# Reading a nanobody interface on a DUF503 protein

The target is a small protein containing DUF503, a domain of unknown function.

Target sequence: MIIYAEIECLLYESNSLKEKRSLIKKVLSKIKNDFNVSVAELDYHDLWQRTKLGIVTISNEKARAEKVIQSVLKMIDTFPELERTITEIERV

Starting nanobody sequence: QVQLVESGGGLVQAGGSLRLSCAASGAFLSLYAMTWFRQAPGKEREFVAAVEILRSPTTYLPSVKGRFTISRDNAKNTVYLQMSSLKPEDTAVYYCGGGFDSSYYLEEGINYWGQGTQVTVSS

The site pairs a helix, running through the target's E66, Q70, K74 and D77, with an exposed strand from R84 to R91. The nanobody's CDR2 and adjoining framework lie along the strand, while CDR3 faces the helix. Numbering is sequential along each chain, with no antibody scheme.

All structures and outcomes here are computed, not measured. Each design makes substitutions in the nanobody and is compared with the incumbent, the best design so far.

## 1. What does E52D/R55Y/L106H do?

Result: a predicted loss. In CDR2, E52 forms a salt bridge with the target's R84 and R55 grazes its D77; in CDR3, L106 rests against its E66. The variant has no reliable pose. A shorter acid might not reach R84, but any of these substitutions could be responsible.

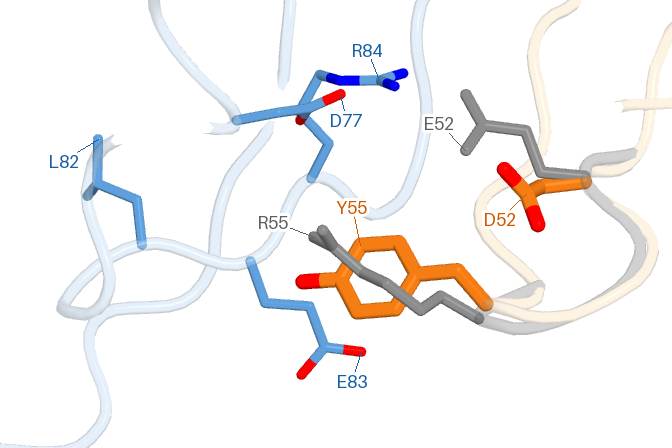
R55Y and E52D are overlaid on the earlier pose near target D77, L82, E83 and R84, with old side chains gray, new ones orange and target residues blue. Dashes in these pictures mark polar contacts in a single prediction; a bond that most other predictions lack is treated as absent in the text.

## 2. How does T59V/L106R fare?

Result: the pair is predicted to impair binding. T59 in CDR2 lies against the target's T87 and I89. Valine keeps its shape without the hydroxyl, while arginine puts a charge at 106. The placement becomes uncertain, and their effects cannot be separated.

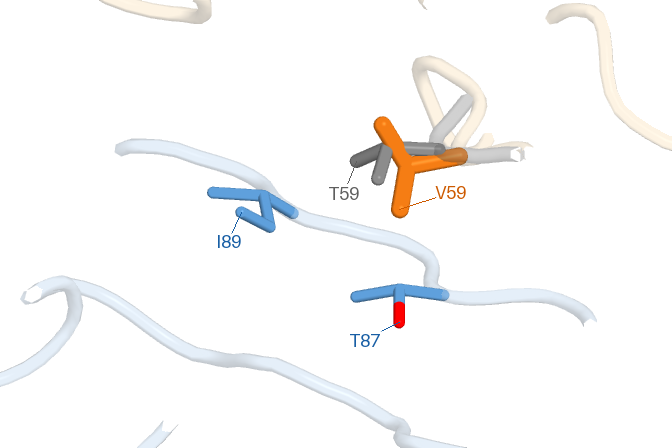
T59V is overlaid on the earlier pose beside target T87 and I89.

## 3. What about Y104L?

Result: it is predicted to be harmless, and the incumbent stays. This CDR3 tyrosine only brushes the target's R84, whereas leucine's backbone hydrogen-bonds to its E66. Nearby, the nanobody's S102 gains a hydrogen bond with target Q70 and Y105 loses one. With some strand contact lost too, the changes seem to cancel.

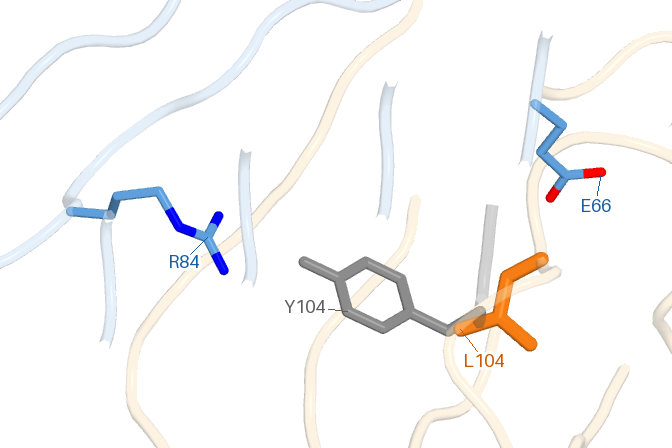
Y104L is shown with target E66 and R84.

## 4. What follows from Y32N/E107R?

Result: this is computed to be unfavorable. Y32 in CDR1 skims the target's D77 and R84, and E107 in CDR3 has no lasting partner. Such sparse contacts do not explain why the variant lacks a dependable pose.

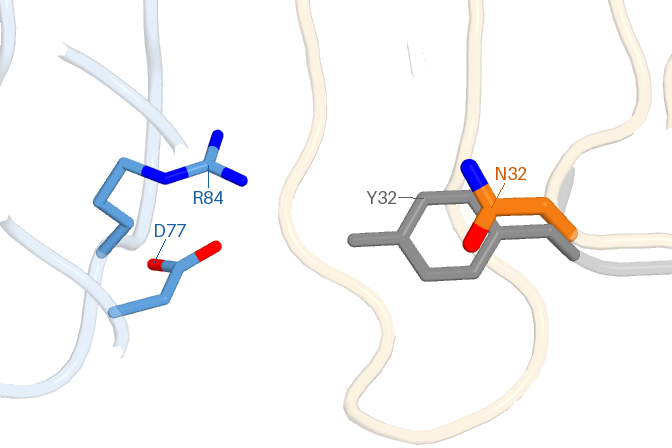
Y32N is shown with target D77 and R84.

## 5. What does E52S/S102D/L106D do?

Result: the set is predicted to be harmful, and no clear pose emerges. Serine cannot keep E52's salt bridge to target R84. Aspartate at 102 might suit the neighboring target K74, but at 106 it would face the acidic E66.

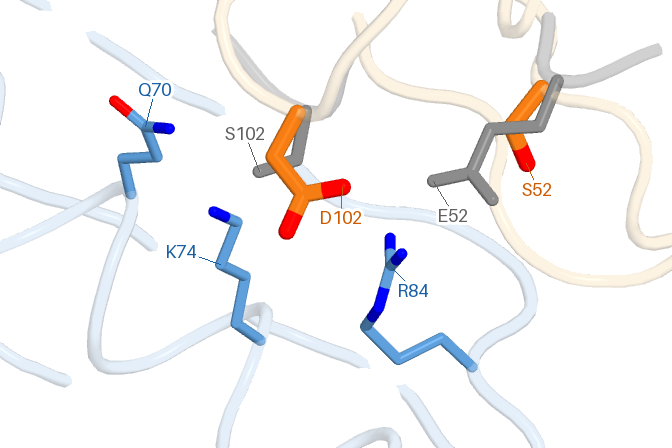
S102D and E52S are overlaid on the earlier pose near target Q70, K74 and R84.

## 6. How does S103H/Y105R fare?

Result: a predicted loss. In CDR3, S103 touches the target's Q70, while Y105 lies against its I69 and I89 and hydrogen-bonds to the backbone of E66 and Q70. Arginine plausibly suits those isoleucines poorly, though the variant's pose is too uncertain to tell.

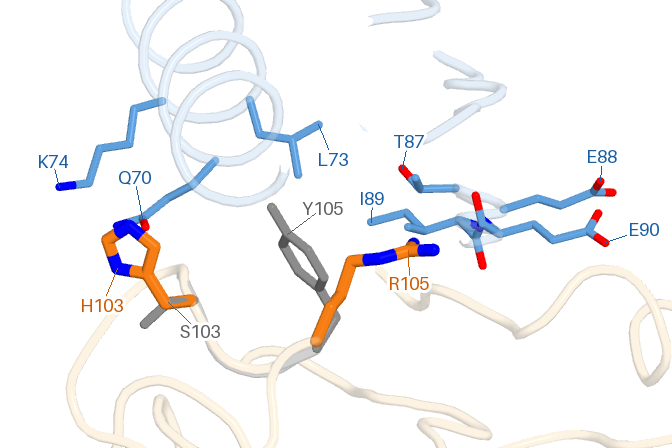
Y105R and S103H are overlaid on the earlier pose near target Q70, L73, K74 and T87 to E90.

## 7. What about P57A/E108S?

Result: a large predicted gain, making this the incumbent. Alanine at CDR2 position 57 keeps proline's contact with target R84 but loses T85. In CDR3, E108 sits near the target's like-charged E66; serine removes that pairing and makes no steady contact. S102 also gains a hydrogen bond to target Q70. Relief of repulsion is a plausible reason, but neither substitution is tested alone.

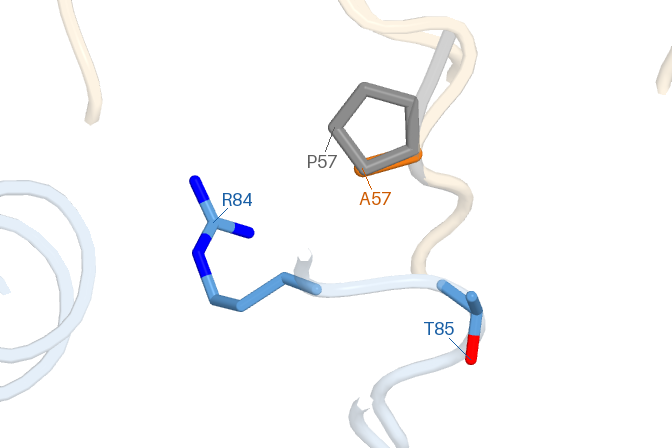
P57A is shown with target R84 and T85.

## 8. What follows from R55E/T59V/S103T?

Result: these are computed to be strongly unfavorable, with no trustworthy pose. R55 now forms a salt bridge with the target's D77, which glutamate would turn into repulsion. The subtler changes at 59, against the strand, and 103, against the helix, may also contribute.

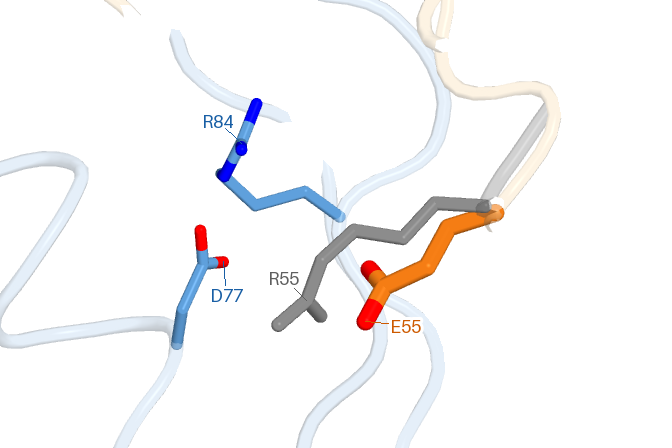
R55E is overlaid on the earlier pose near target D77 and R84.

## 9. What does F100P do?

Result: it is predicted to be helpful and is carried forward. Neither residue at this CDR3 position steadily touches the target, so contacts do not explain the outcome. Proline restricts the backbone and may favor a useful loop shape.

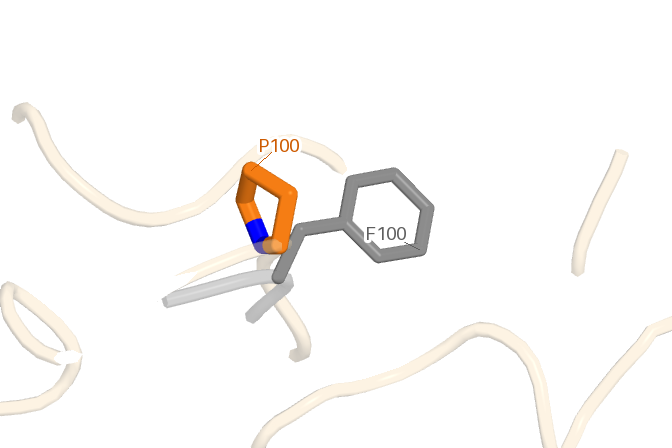
F100P is shown with no target residue close enough to draw.

## 10. How does D101R/Y105R fare?

Result: the pair is predicted to impair binding sharply. D101 in CDR3 only grazes the target's Q70, but Y105 nestles against its I69, Q70 and I89. No reliable pose remains. Losing the ring may matter, as may adding positive charge near target K74 and R84.

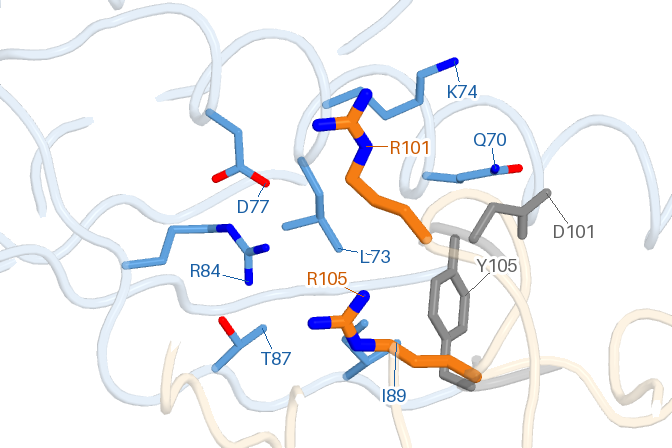
D101R and Y105R are overlaid on the earlier pose near target Q70, L73, K74, D77, R84, T87 and I89.

## 11. What about Y32S/Y105V?

Result: a large predicted loss. Serine gives up Y32's faint contacts. Valine still touches the target's I89 but loses tyrosine's hydrogen bonds and helix packing, and S102's bond to target Q70 disappears. Valine looks too short to span helix and strand, although Y32S may share the cost.

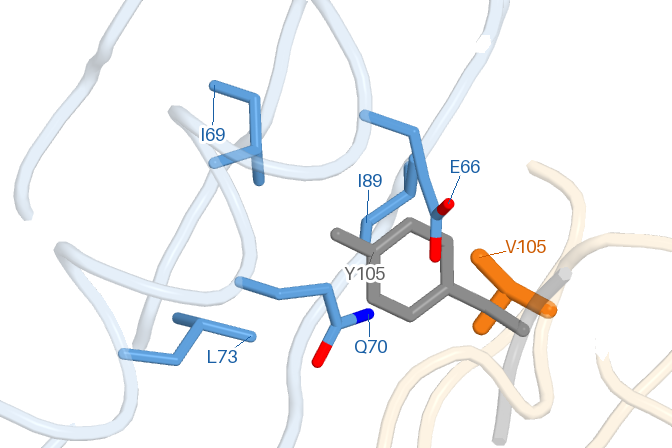
Y105V is shown with target E66, I69, Q70, L73 and I89.

## 12. What does Y105M do?

Result: it is predicted to be very harmful. Methionine keeps target I89 but loses the same contacts as valine, and a new touch between L106 and target A63 does not compensate. This lone substitution suggests that a hydrophobic side chain is not enough: tyrosine's ring and hydroxyl both appear useful here.

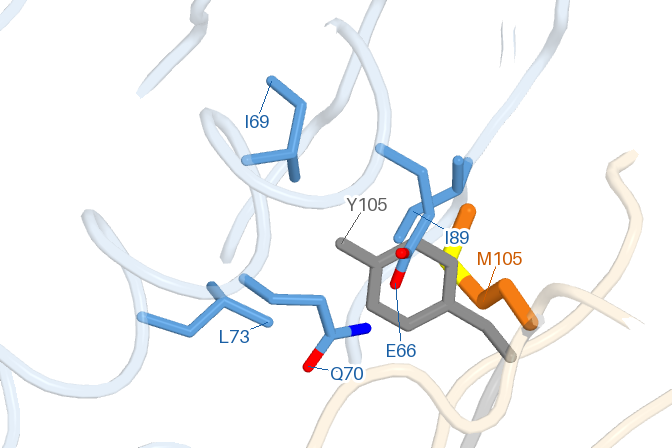
Y105M is shown with target E66, I69, Q70, L73 and I89.

## 13. What follows from S56Y/L106Q?

Result: this is computed to be strongly unfavorable. S56 in CDR2 just reaches the target's E83 and T85, where tyrosine adds bulk. Glutamine makes position 106, against target E66, polar. Without a dependable pose, the cause stays open.

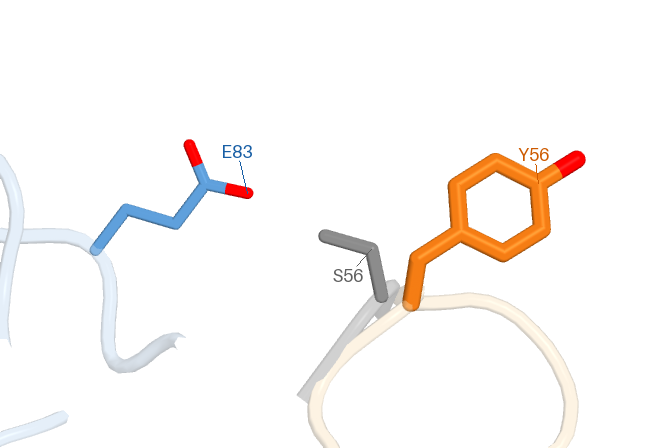
S56Y is overlaid on the earlier pose beside target E83.

## 14. How does R55T/L106E fare?

Result: another large predicted loss, with the placement unresolved. Threonine cannot retain R55's salt bridge to target D77, and glutamate at 106 would put an acid beside target E66. Either could be costly.

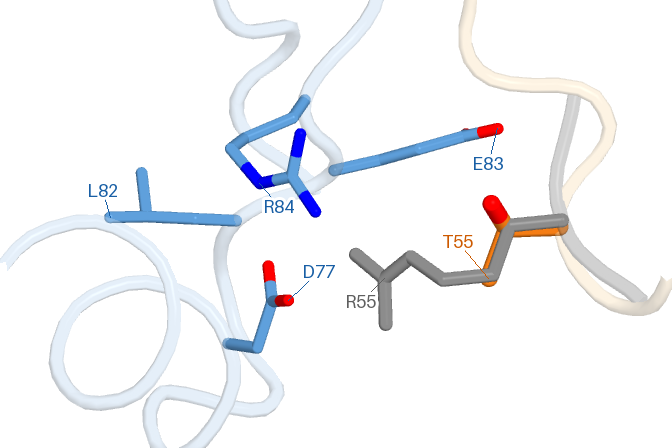
R55T is overlaid on the earlier pose near target D77, L82, E83 and R84.

## 15. What about A57S/S103E/Y104L?

Result: the set is predicted to improve binding and becomes the incumbent. Serine at 57 adds a hydrogen bond to the target's R84. E103 reaches its K74 for a salt bridge, and L104 settles against its Q70, where tyrosine only brushed L73 and R84.

CDR3 also changes its grip. S102's hydrogen bond and those from Y105 to the target's backbone give way to bonds from the nanobody's backbone at 103, 105 and 106 to Q70. L106 now reaches target I89. Y104L was neutral in an earlier background, but its share here is unknown.

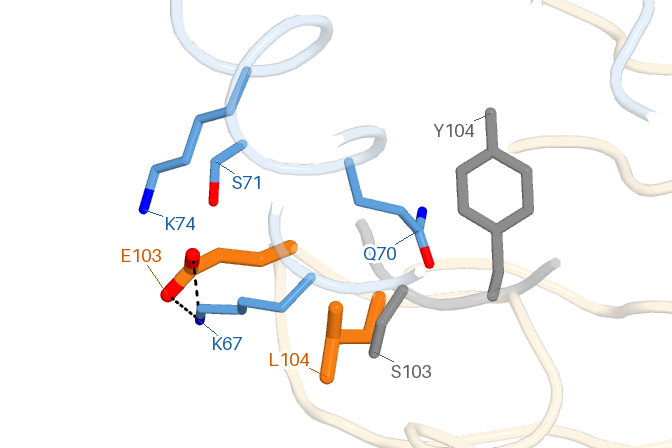
S103E and Y104L are shown near target K67, Q70, S71 and K74, with the old binder laid onto the new pose.

## 16. What does L106K do?

Result: it is predicted to impair binding severely. Leucine sits against the target's E66, Q70 and I89. Lysine might seem a partner for E66, yet no reliable pose forms. Since every polar or charged replacement here accompanies a loss, nonpolar packing probably matters more than charge matching.

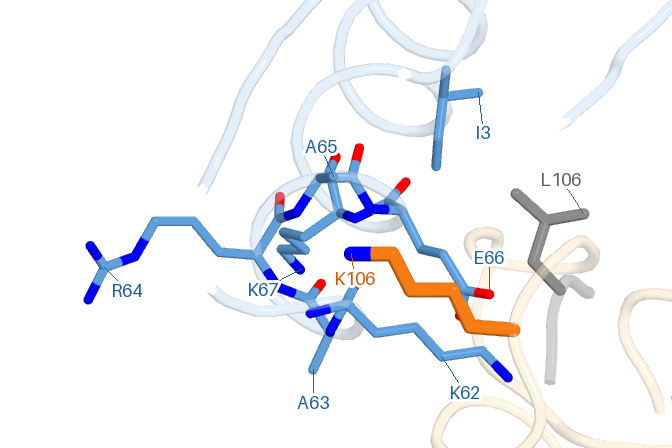
L106K is overlaid on the earlier pose near target I3 and K62 to K67.

## 17. What follows from E103L?

Result: a large predicted loss. Leucine touches the target's K67 and Q70 but gives up the K74 salt bridge. The backbone bonds from 103, 105 and 106 to Q70 vanish, even as Y105 recovers some earlier contacts. Glutamate therefore seems to hold the loop in its new arrangement.

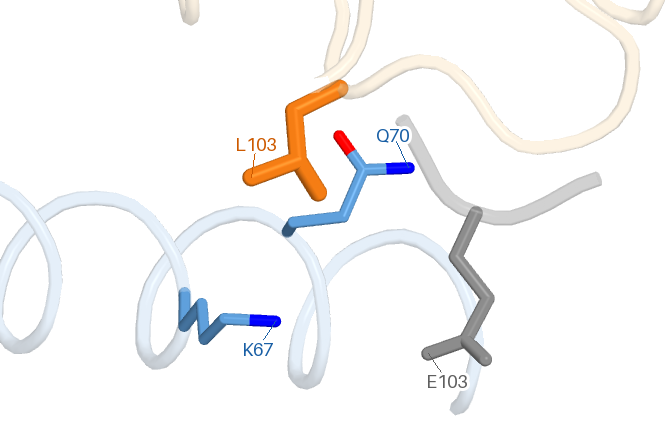
E103L is shown near target K67 and Q70, with the old binder laid onto the new pose.

## What this target wants

Design 15 is the best overall, a large predicted gain over the start with a confidently modelled interface. It carries P57S/F100P/S103E/Y104L/E108S.

Final sequence: QVQLVESGGGLVQAGGSLRLSCAASGAFLSLYAMTWFRQAPGKEREFVAAVEILRSSTTYLPSVKGRFTISRDNAKNTVYLQMSSLKPEDTAVYYCGGGPDSELYLESGINYWGQGTQVTVSS

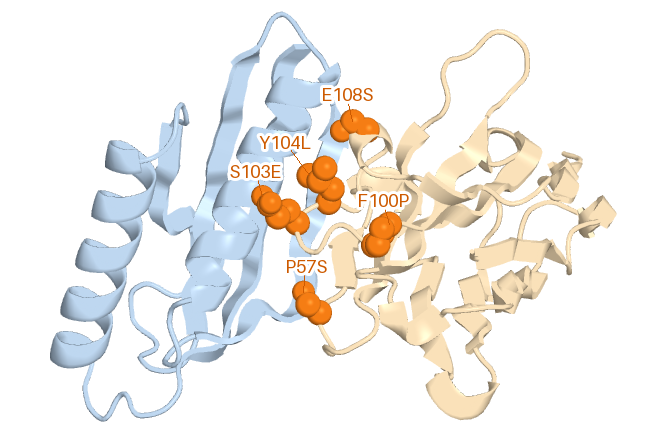
The final complex shows the target in pale blue, the nanobody in pale orange and side chains that differ from the start as orange spheres.

Along the strand, the favored model pairs the backbone of the nanobody's T58 and Y60 with target T85, T87 and I89. Salt bridges surround this pairing: nanobody E52 with target R84, R55 with D77, K65 with E8 and E88, and E44 with R91. A small polar residue at 57 also engages R84. None of these positions is tested alone.

Along the helix, the predictions favor an acid at 103 facing target K74, tyrosine at 105 and a nonpolar leucine at 106, with the loop's backbone gripping target Q70. Proline at 100 helps without touching the target. In the final model, the nanobody's E107 pairs with target K62, and its neutral S108 hydrogen-bonds to E66.

The clearest things to avoid are leucine at 103, lysine at 106 and, at least in the earlier loop arrangement, methionine at 105. More tentatively, the predictions disfavor removing the charges at 52 and 55 or placing an acid beside the target's E66.